Interviewer: What is the target, and where does the binder sit?

Designer: It is a DUF7041 domain-containing protein from Trichinella. An antibody Fv sits on a mostly helical surface that mixes hydrophobic and polar side chains. Every structure and outcome here is a model's prediction, not a measurement.

Interviewer: The target sequence is: MPENRNTTATLHALMMERTPTTVPVPAYNAAEPRLWFEHLEVFFENRNVVDESTKLYMAVSAMPDEAIIEFRDILIAAVFLRNPFTTFRLLYQRRILRANKQRTQ

The starting Fv, numbered sequentially along each chain, is: VH: QVQLVQSGAEVKKPGASVKVSCKASGYTFTSYYINWVRQAPRQGLEWMGMINPGSGSTRYAQKFKDRVTMTRDTSTSTVYMELSSLRSEDTAVYYCARSPVYKRFGNVIDYWGQGTLVTVSS VL: DIVMTQTPLSLSVTPGQPASISCRSSESLLNRYGISLLYWYLHKPGQPPQLLIYLASYRFSGVPDRFSGSGSGTDFTLKISRVEAEDVGVYYCMQSIQEPYTFGGGTKVEIK

Co-folded model of the target and the binder:
């Protein structure tokens, strides 16, 4: 449930006014991030969600606080750019790739 | 390019009302709050409140709550701020300014309108 | 309301010299993610305010790298490594941890 009251209330208002939906945003999957992003893209396509800020907002609503804290630097970097969801996806995947490379070195 | 274009300067008498417009372009209107911030002569900046253009929902600073009304027209991508019961101390430049509706990382006010001078004098 | 206190009130700076501006808040600006909700604006004569630094230390798009922000919690600093003529104006800090969002009193930067 909501741990940031202002953000949760804003998300709820947007969901009620822009995109009437009874299906929840795909659950965050830290173990298989490519799968999570694939599920998000299908979810956005099926609901005609095209606005990049709205996409990021929905994706972040599915992230637990621990994930937000861990990746806050890439979230902050992405949120004020022209293509925030696409940027977030790329920076997130780059971080995971870099972490995997360092682990095997 | 993000633009916020405001209506022109106004001269009002004490007790009157003023309504300032702010037309947005170059971005998704409903993804950003419009904040109103004013600056009285030789003074600093003062946040008055904000409106979510998607929902029409408003938040007002307590100081202005009884006198300010913010509305929007999504068909013209325009926000309005009306301040009633004007006093001489309401003489100020009034700015509209946007911030993302996503507030988990705070209310980051990034782009500002050119400002509207409202002069209240008897 | 959170009080934001800026020092100094004004600076007169020789071009090319550094400048440093302090902002102190009456309460912590840290949110639950450990992010300080603190912003720096420049209000140049004849222009609207412009965002320089968001979240204490992140440079907004198009802002030169001679501007940097630091600090956390209650104490924050804006630094200009080499002041240029176009940097003249009034600098404001702002908090957004709680409504009403409040600004510091401003620091006027002038060229000597």

Each round is compared with the best design so far, the template. How do VH Arg104 to Phe and VL Arg32 to Lys change affinity?

Designer: They probably raise it, by prediction, so both enter the template. In CDR-H3, Arg104 lies against target Val60 and Ile68, while Phe104, in a shifted pose, touches only Val60. In CDR-L1, Lys32 keeps the salt bridge to target Asp65 and also packs against it. Removing a charge from a hydrophobic patch plausibly helps, but neither substitution can take the credit alone.

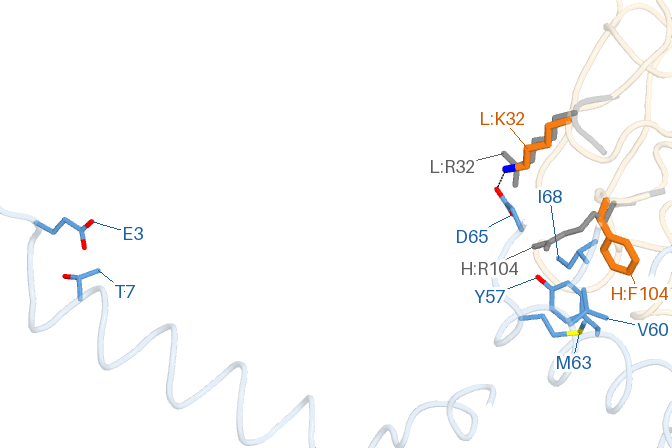
VH Arg104 to Phe and VL Arg32 to Lys, old side chains gray and new orange, with target residues including Val60, Asp65 and Ile68 in blue. In every panel, a dashed line is a polar contact in that particular model; the text follows the consensus of the predictions, so the two can differ.

Interviewer: Would a variant with VH Phe104 to Pro and Phe105 to Leu bind more weakly than the template, or more strongly?

Designer: More strongly, the prediction says, and both carry forward. Pro104 reaches target Ile68 and Leu75 as well as Val60. Where Phe105 rests on target Leu75 and Ile76, Leu105 settles against Val79, and VH Val101 picks up target Tyr57. The loop may fit the helices better, though this round cannot separate the substitutions.

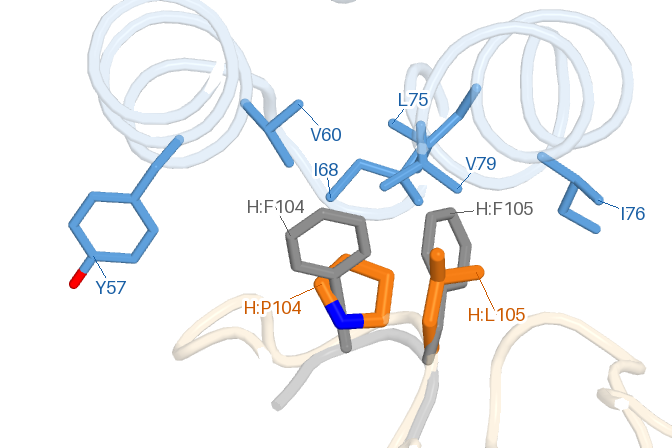
VH Phe104 to Pro and Phe105 to Leu, with target Val60, Ile68, Leu75, Ile76 and Val79.

Interviewer: Is VL Ile35 to Leu worth pursuing?

Designer: Yes, it is predicted to bind better and joins the template. Both side chains lie against target Arg72 and Ile76, so the contacts don't explain the gain. Leucine branches farther from the backbone, which may suit this spot in CDR-L1.

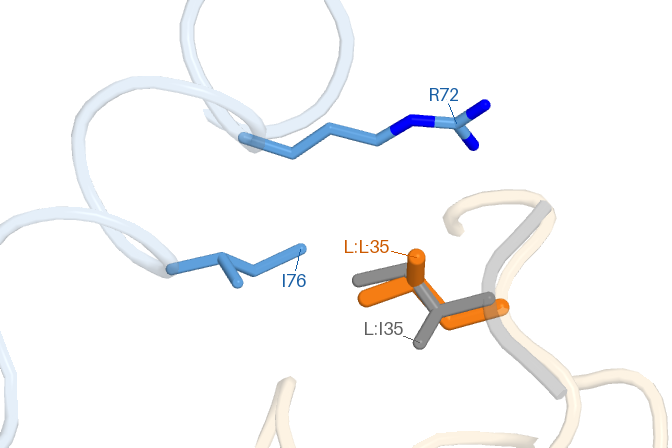
VL Ile35 to Leu beside target Arg72 and Ile76.

Interviewer: Can VH Tyr32 to Asn be regarded as beneficial?

Designer: No, it is modelled as inconsequential, and the template stays. This CDR-H1 tyrosine touches target Ser53 and hydrogen-bonds to it, whereas the shorter asparagine makes no lasting contact. That interaction appears dispensable.

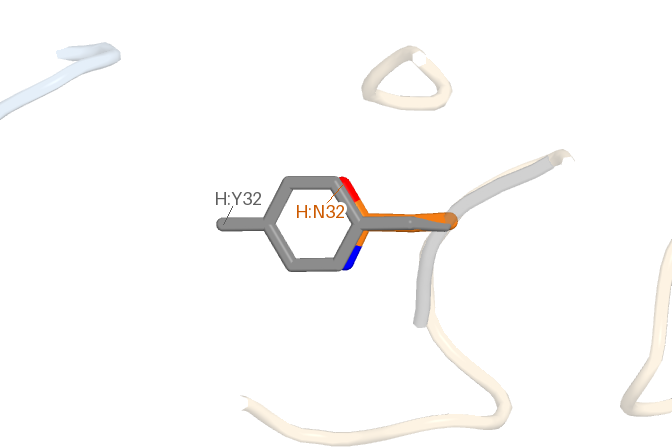
VH Tyr32 to Asn, the old binder laid onto the new pose, with no target residue near enough to draw.

Interviewer: What does VL Leu35 to Gln do to binding?

Designer: It greatly weakens predicted binding, so leucine stays. Glutamine still reaches target Arg72 but loses Ile76. Packing also disappears between VH Tyr32 and target Ser53, and between VH Pro104 and target Leu75. A polar amide is probably a poor partner for Ile76, which offers no hydrogen bond to repay the cost of shedding water.

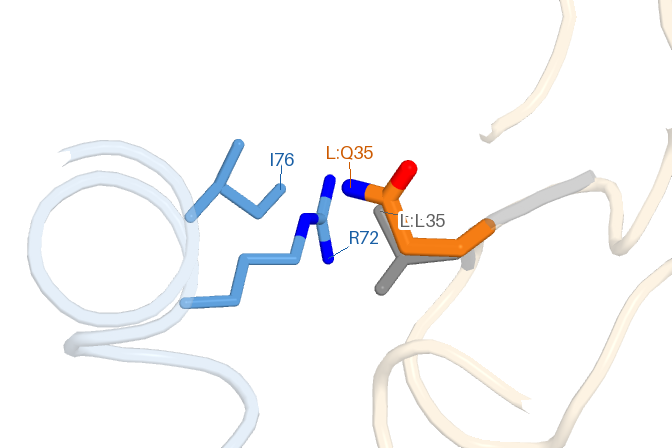
VL Leu35 to Gln beside target Arg72 and Ile76.

Interviewer: How's binding affected by VH Pro104 to Phe?

Designer: Positively, in the prediction, and the template takes it. The pose shifts and VH Leu105 loses a contact with target Leu75, but Phe104 meets the same target residues as proline: Val60, Ile68 and Leu75. The larger ring may cover them more fully. This design differs from the first round's only by Leu105, which suggests that leucine drove the second round's gain.

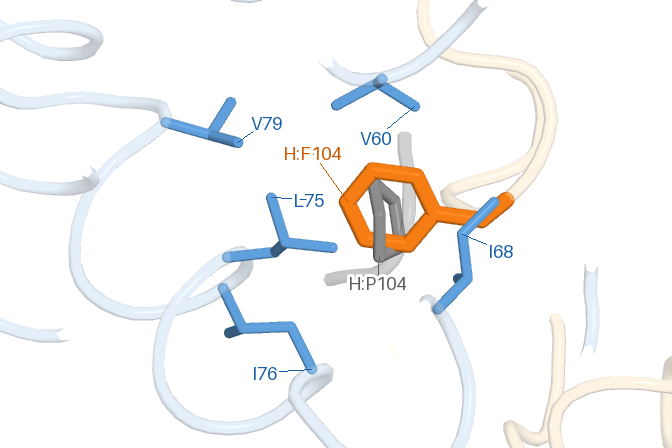
VH Pro104 to Phe among target Val60, Ile68, Leu75, Ile76 and Val79.

Interviewer: How do VH Gly54 to Tyr and Ser57 to Asp change affinity?

Designer: They leave computed affinity about where it is, so neither is kept. In CDR-H2, Gly54 only grazes target Leu14, and Ser57 has no stable partner. The pose moves, yet neither new side chain engages the target, so both probably remain in solvent.

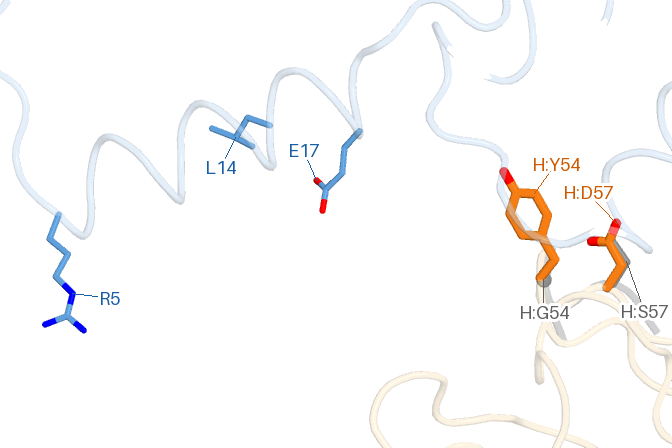
VH Gly54 to Tyr and Ser57 to Asp, with target Arg5, Leu14 and Glu17.

Interviewer: Would VH Gly54 to Met with VL Tyr33 to Asn make binding weaker or stronger?

Designer: Far weaker, the model expects, and the template stands. VL Tyr33 spreads across target Asp65, Ile68 and Ile69, hydrogen-bonds to Asp65 and makes a backbone hydrogen bond with Arg72. In a shifted pose, Asn33 keeps the Arg72 bond and bonds to Asp65's backbone, but packs only against Ile68. Met54 trades glycine's brush with target Leu14 for contact with Met15 and a backbone hydrogen bond with His12. I suspect the lost ring, although the methionine could contribute.

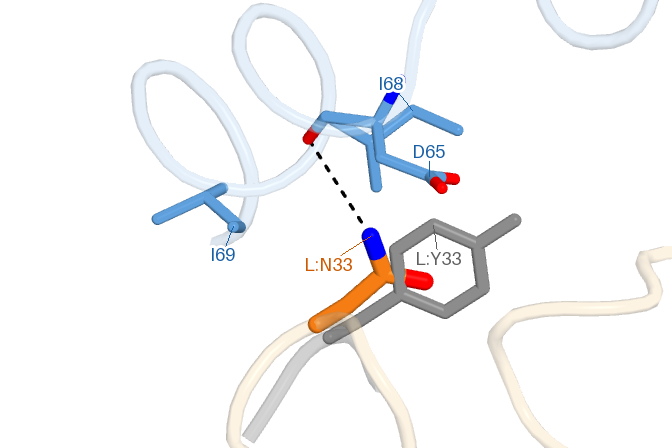
VL Tyr33 to Asn with target Asp65, Ile68 and Ile69.

Interviewer: Is VH Ser57 to Asn with VL Ile97 to Leu worth pursuing?

Designer: Not for binding, which is predicted to be much the same, so both are left out. The pose shifts, and Asn57 just brushes target Glu17 where serine holds nothing. VL position 97, in CDR-L3, has no consistent contact with either side chain in place.

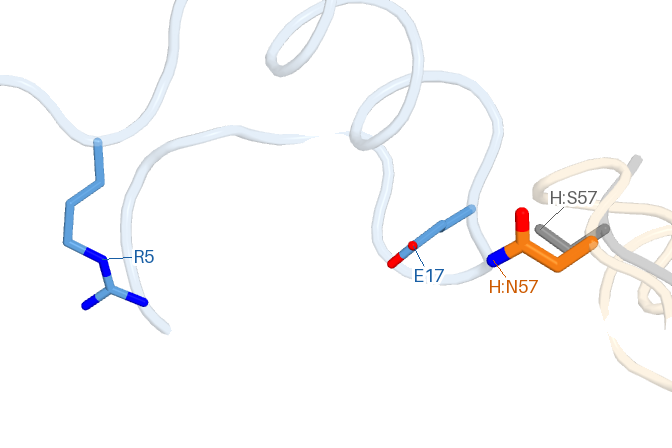
VH Ser57 to Asn with target Arg5 and Glu17.

Interviewer: Can VH Tyr33 to Ala with VL Leu35 to Phe be considered beneficial?

Designer: No, the computed effect is negligible, and the template is unchanged. Phe35 keeps leucine's contacts with target Arg72 and Ile76. VH Tyr33 has no regular partner, and alanine merely skims target Leu11 and Met15. As the pose moves, VH Met50 meets target Leu11 and Leu14, and VH Asn52 hydrogen-bonds to Leu14's backbone. However, VH Val108 leaves target Phe80 and VL Leu55 leaves target Ile76, so gains and losses may cancel.

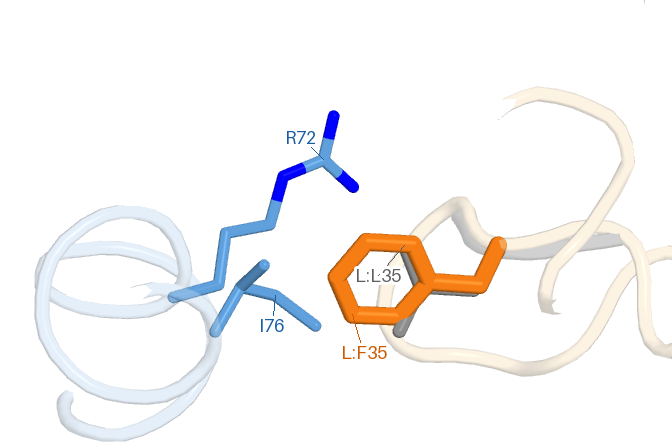
VL Leu35 to Phe with target Arg72 and Ile76, the old binder laid onto the new pose.

Interviewer: What does VH Ser57 to Thr do to binding?

Designer: Nothing notable; predicted binding holds steady and serine stays. With a shift in pose, threonine makes a glancing contact with target Glu17 that serine lacks. This position seems too peripheral to matter much.

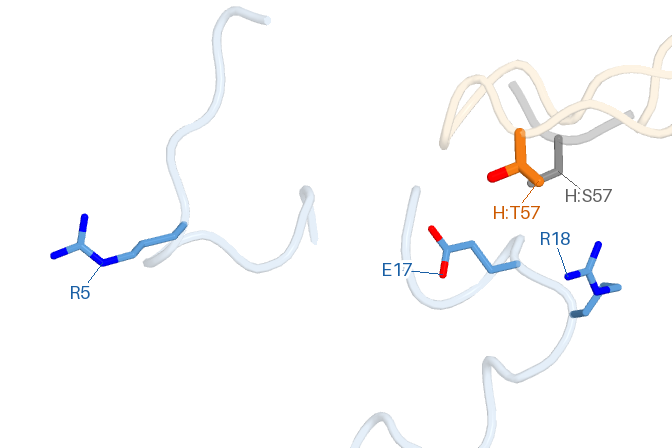
VH Ser57 to Thr with target Arg5, Glu17 and Arg18.

Interviewer: How's binding affected by VL Tyr33 to Phe?

Designer: It isn't, really, in the prediction, so the template keeps tyrosine. Without the hydroxyl, the hydrogen bond to target Asp65 goes, but the ring still covers Asp65, Ile68 and Ile69, and the backbone bond with Arg72 survives. The pose adjusts, bringing VH Tyr102 against target Val60. I infer that the ring matters more than its hydroxyl.

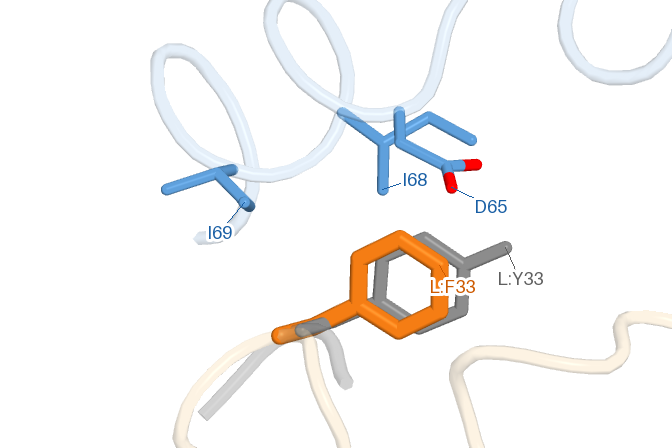
VL Tyr33 to Phe with target Asp65, Ile68 and Ile69.

Interviewer: How do VH Lys103 to Pro and VL Lys32 to Arg change affinity?

Designer: They are expected to leave it about unchanged, and neither carries forward. Lys103 hardly reaches target Asn4, while Pro103, in an altered pose, lies against Thr8, Leu11, His12 and Tyr57. VH Tyr33 gains target Leu11 and Leu14, but VH Phe104 loses target Ile68. Arg32 keeps lysine's packing and salt bridge with target Asp65. Extra contact near the target's N-terminus need not improve a design.

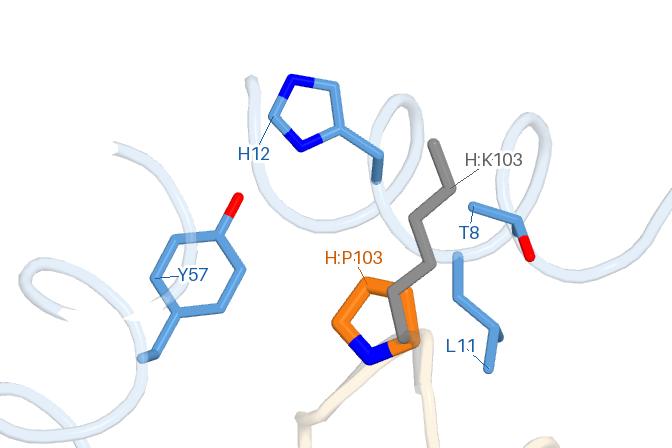
VH Lys103 to Pro with target Thr8, Leu11, His12 and Tyr57, the old binder laid onto the new pose.

Interviewer: Would VL Tyr101 to His bind more weakly than the template, or more strongly?

Designer: Probably neither; they are modelled as roughly equal, and tyrosine remains. This CDR-L3 residue only flanks target Asn4 lightly, and histidine, with the pose shifted, has no firm contact. There seems little to lose here.

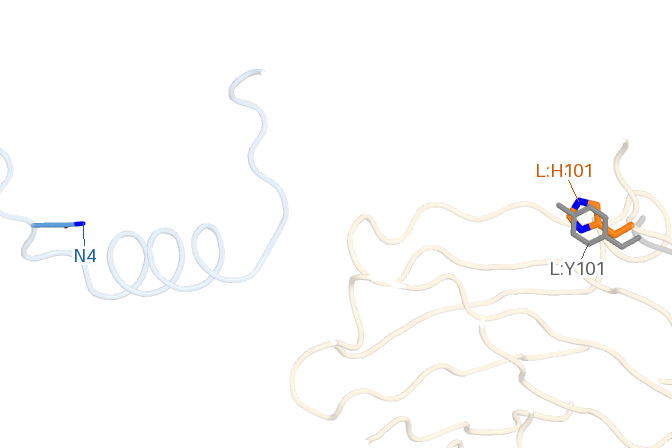
VL Tyr101 to His with target Asn4.

Interviewer: Is VL Tyr33 to Asp with VL Tyr58 to Trp worth pursuing?

Designer: No, it is predicted to bind far worse and is set aside. In the template, Tyr33 covers target Asp65, Ile68 and Ile69, and Tyr58, in CDR-L2, rests on target Ile76. The variant cannot be placed reliably, so its contacts are unknown. Aspartate removes the ring and could repel Asp65, while tryptophan might crowd Ile76, but both ideas are conjecture.

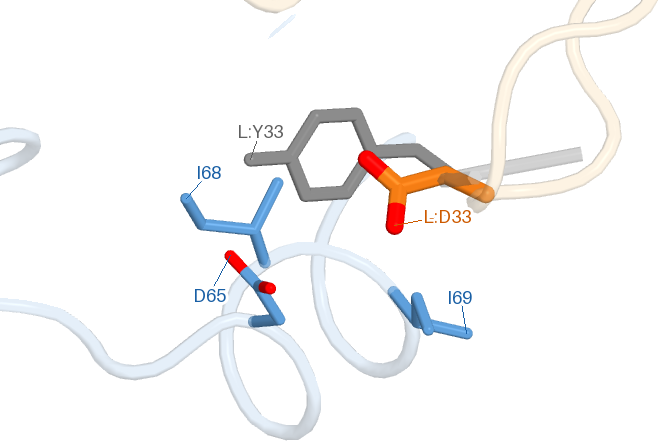
VL Tyr33 to Asp with target Asp65, Ile68 and Ile69, the variant laid onto the template's pose.

Interviewer: Can VL Tyr33 to Leu with VL Glu99 to Tyr be regarded as beneficial?

Designer: No, the pair is predicted to be strongly detrimental, and the template holds. Leu33 retains target Ile68, Ile69 and the backbone bond with Arg72, but loses Asp65 entirely. The pose shifts, VH Tyr32 loses its hydrogen bond to target Ser53, and VH Phe104 leaves target Ile68. Neither residue at VL position 99 engages the target, which points toward position 33 without proving it. Hydrophobicity alone may not replace a flat ring.

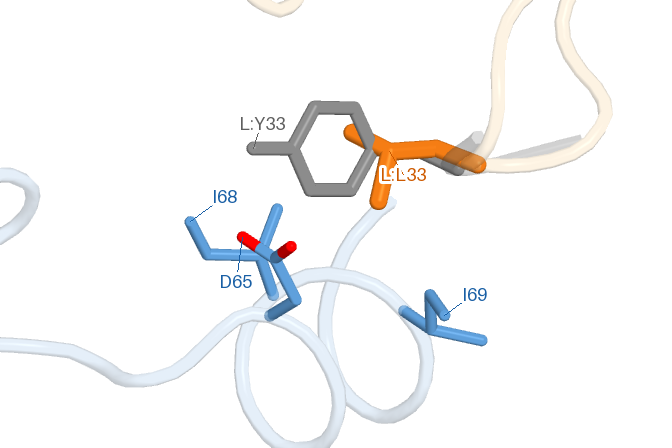
VL Tyr33 to Leu with target Asp65, Ile68 and Ile69.

Interviewer: Which design comes out best overall?

Designer: The template from round six, which differs from the start by VH Arg104 to Phe, VH Phe105 to Leu, VL Arg32 to Lys and VL Ile35 to Leu. It is predicted to bind far better than the start, with a confidently modelled interface.

Its sequence is: VH: QVQLVQSGAEVKKPGASVKVSCKASGYTFTSYYINWVRQAPRQGLEWMGMINPGSGSTRYAQKFKDRVTMTRDTSTSTVYMELSSLRSEDTAVYYCARSPVYKFLGNVIDYWGQGTLVTVSS VL: DIVMTQTPLSLSVTPGQPASISCRSSESLLNKYGLSLLYWYLHKPGQPPQLLIYLASYRFSGVPDRFSGSGSGTDFTLKISRVEAEDVGVYYCMQSIQEPYTFGGGTKVEIK

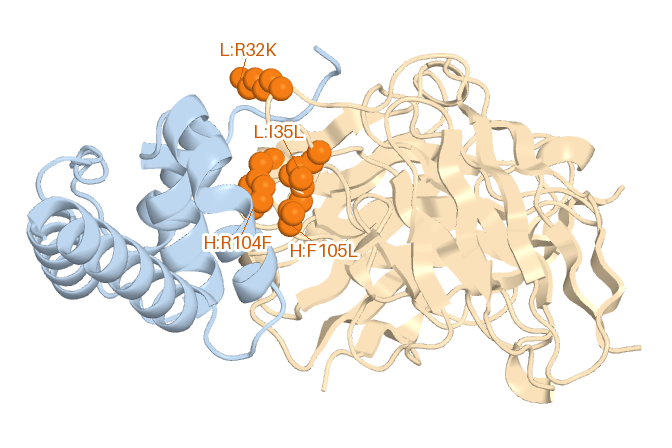
The whole final complex, target pale blue and binder pale orange, with side chains that differ from the start as orange spheres.

Interviewer: So what does this target want from a binder?

Designer: The predictions favor a hydrophobic CDR-H3, with VH Phe104 over target Val60, Ile68 and Leu75, and VH Leu105 against Val79. In CDR-L1 they favor an aromatic ring at VL position 33, tyrosine or phenylalanine, and a nonpolar side chain at VL position 35, with leucine ahead of isoleucine. Either lysine or arginine at VL position 32 pairs with target Asp65.

Around these, VH Tyr102 lies on target Leu56, Tyr57 and Val79, while VH Pro100, VH Val108 and VL Tyr54 gather on target Phe80, though no round varies them. Substitutions in CDR-H2 and CDR-L3 show no predicted benefit. The predictions argue against polar glutamine at VL position 35 and, with less certainty because those substitutions come in pairs, against giving up the ring at VL position 33.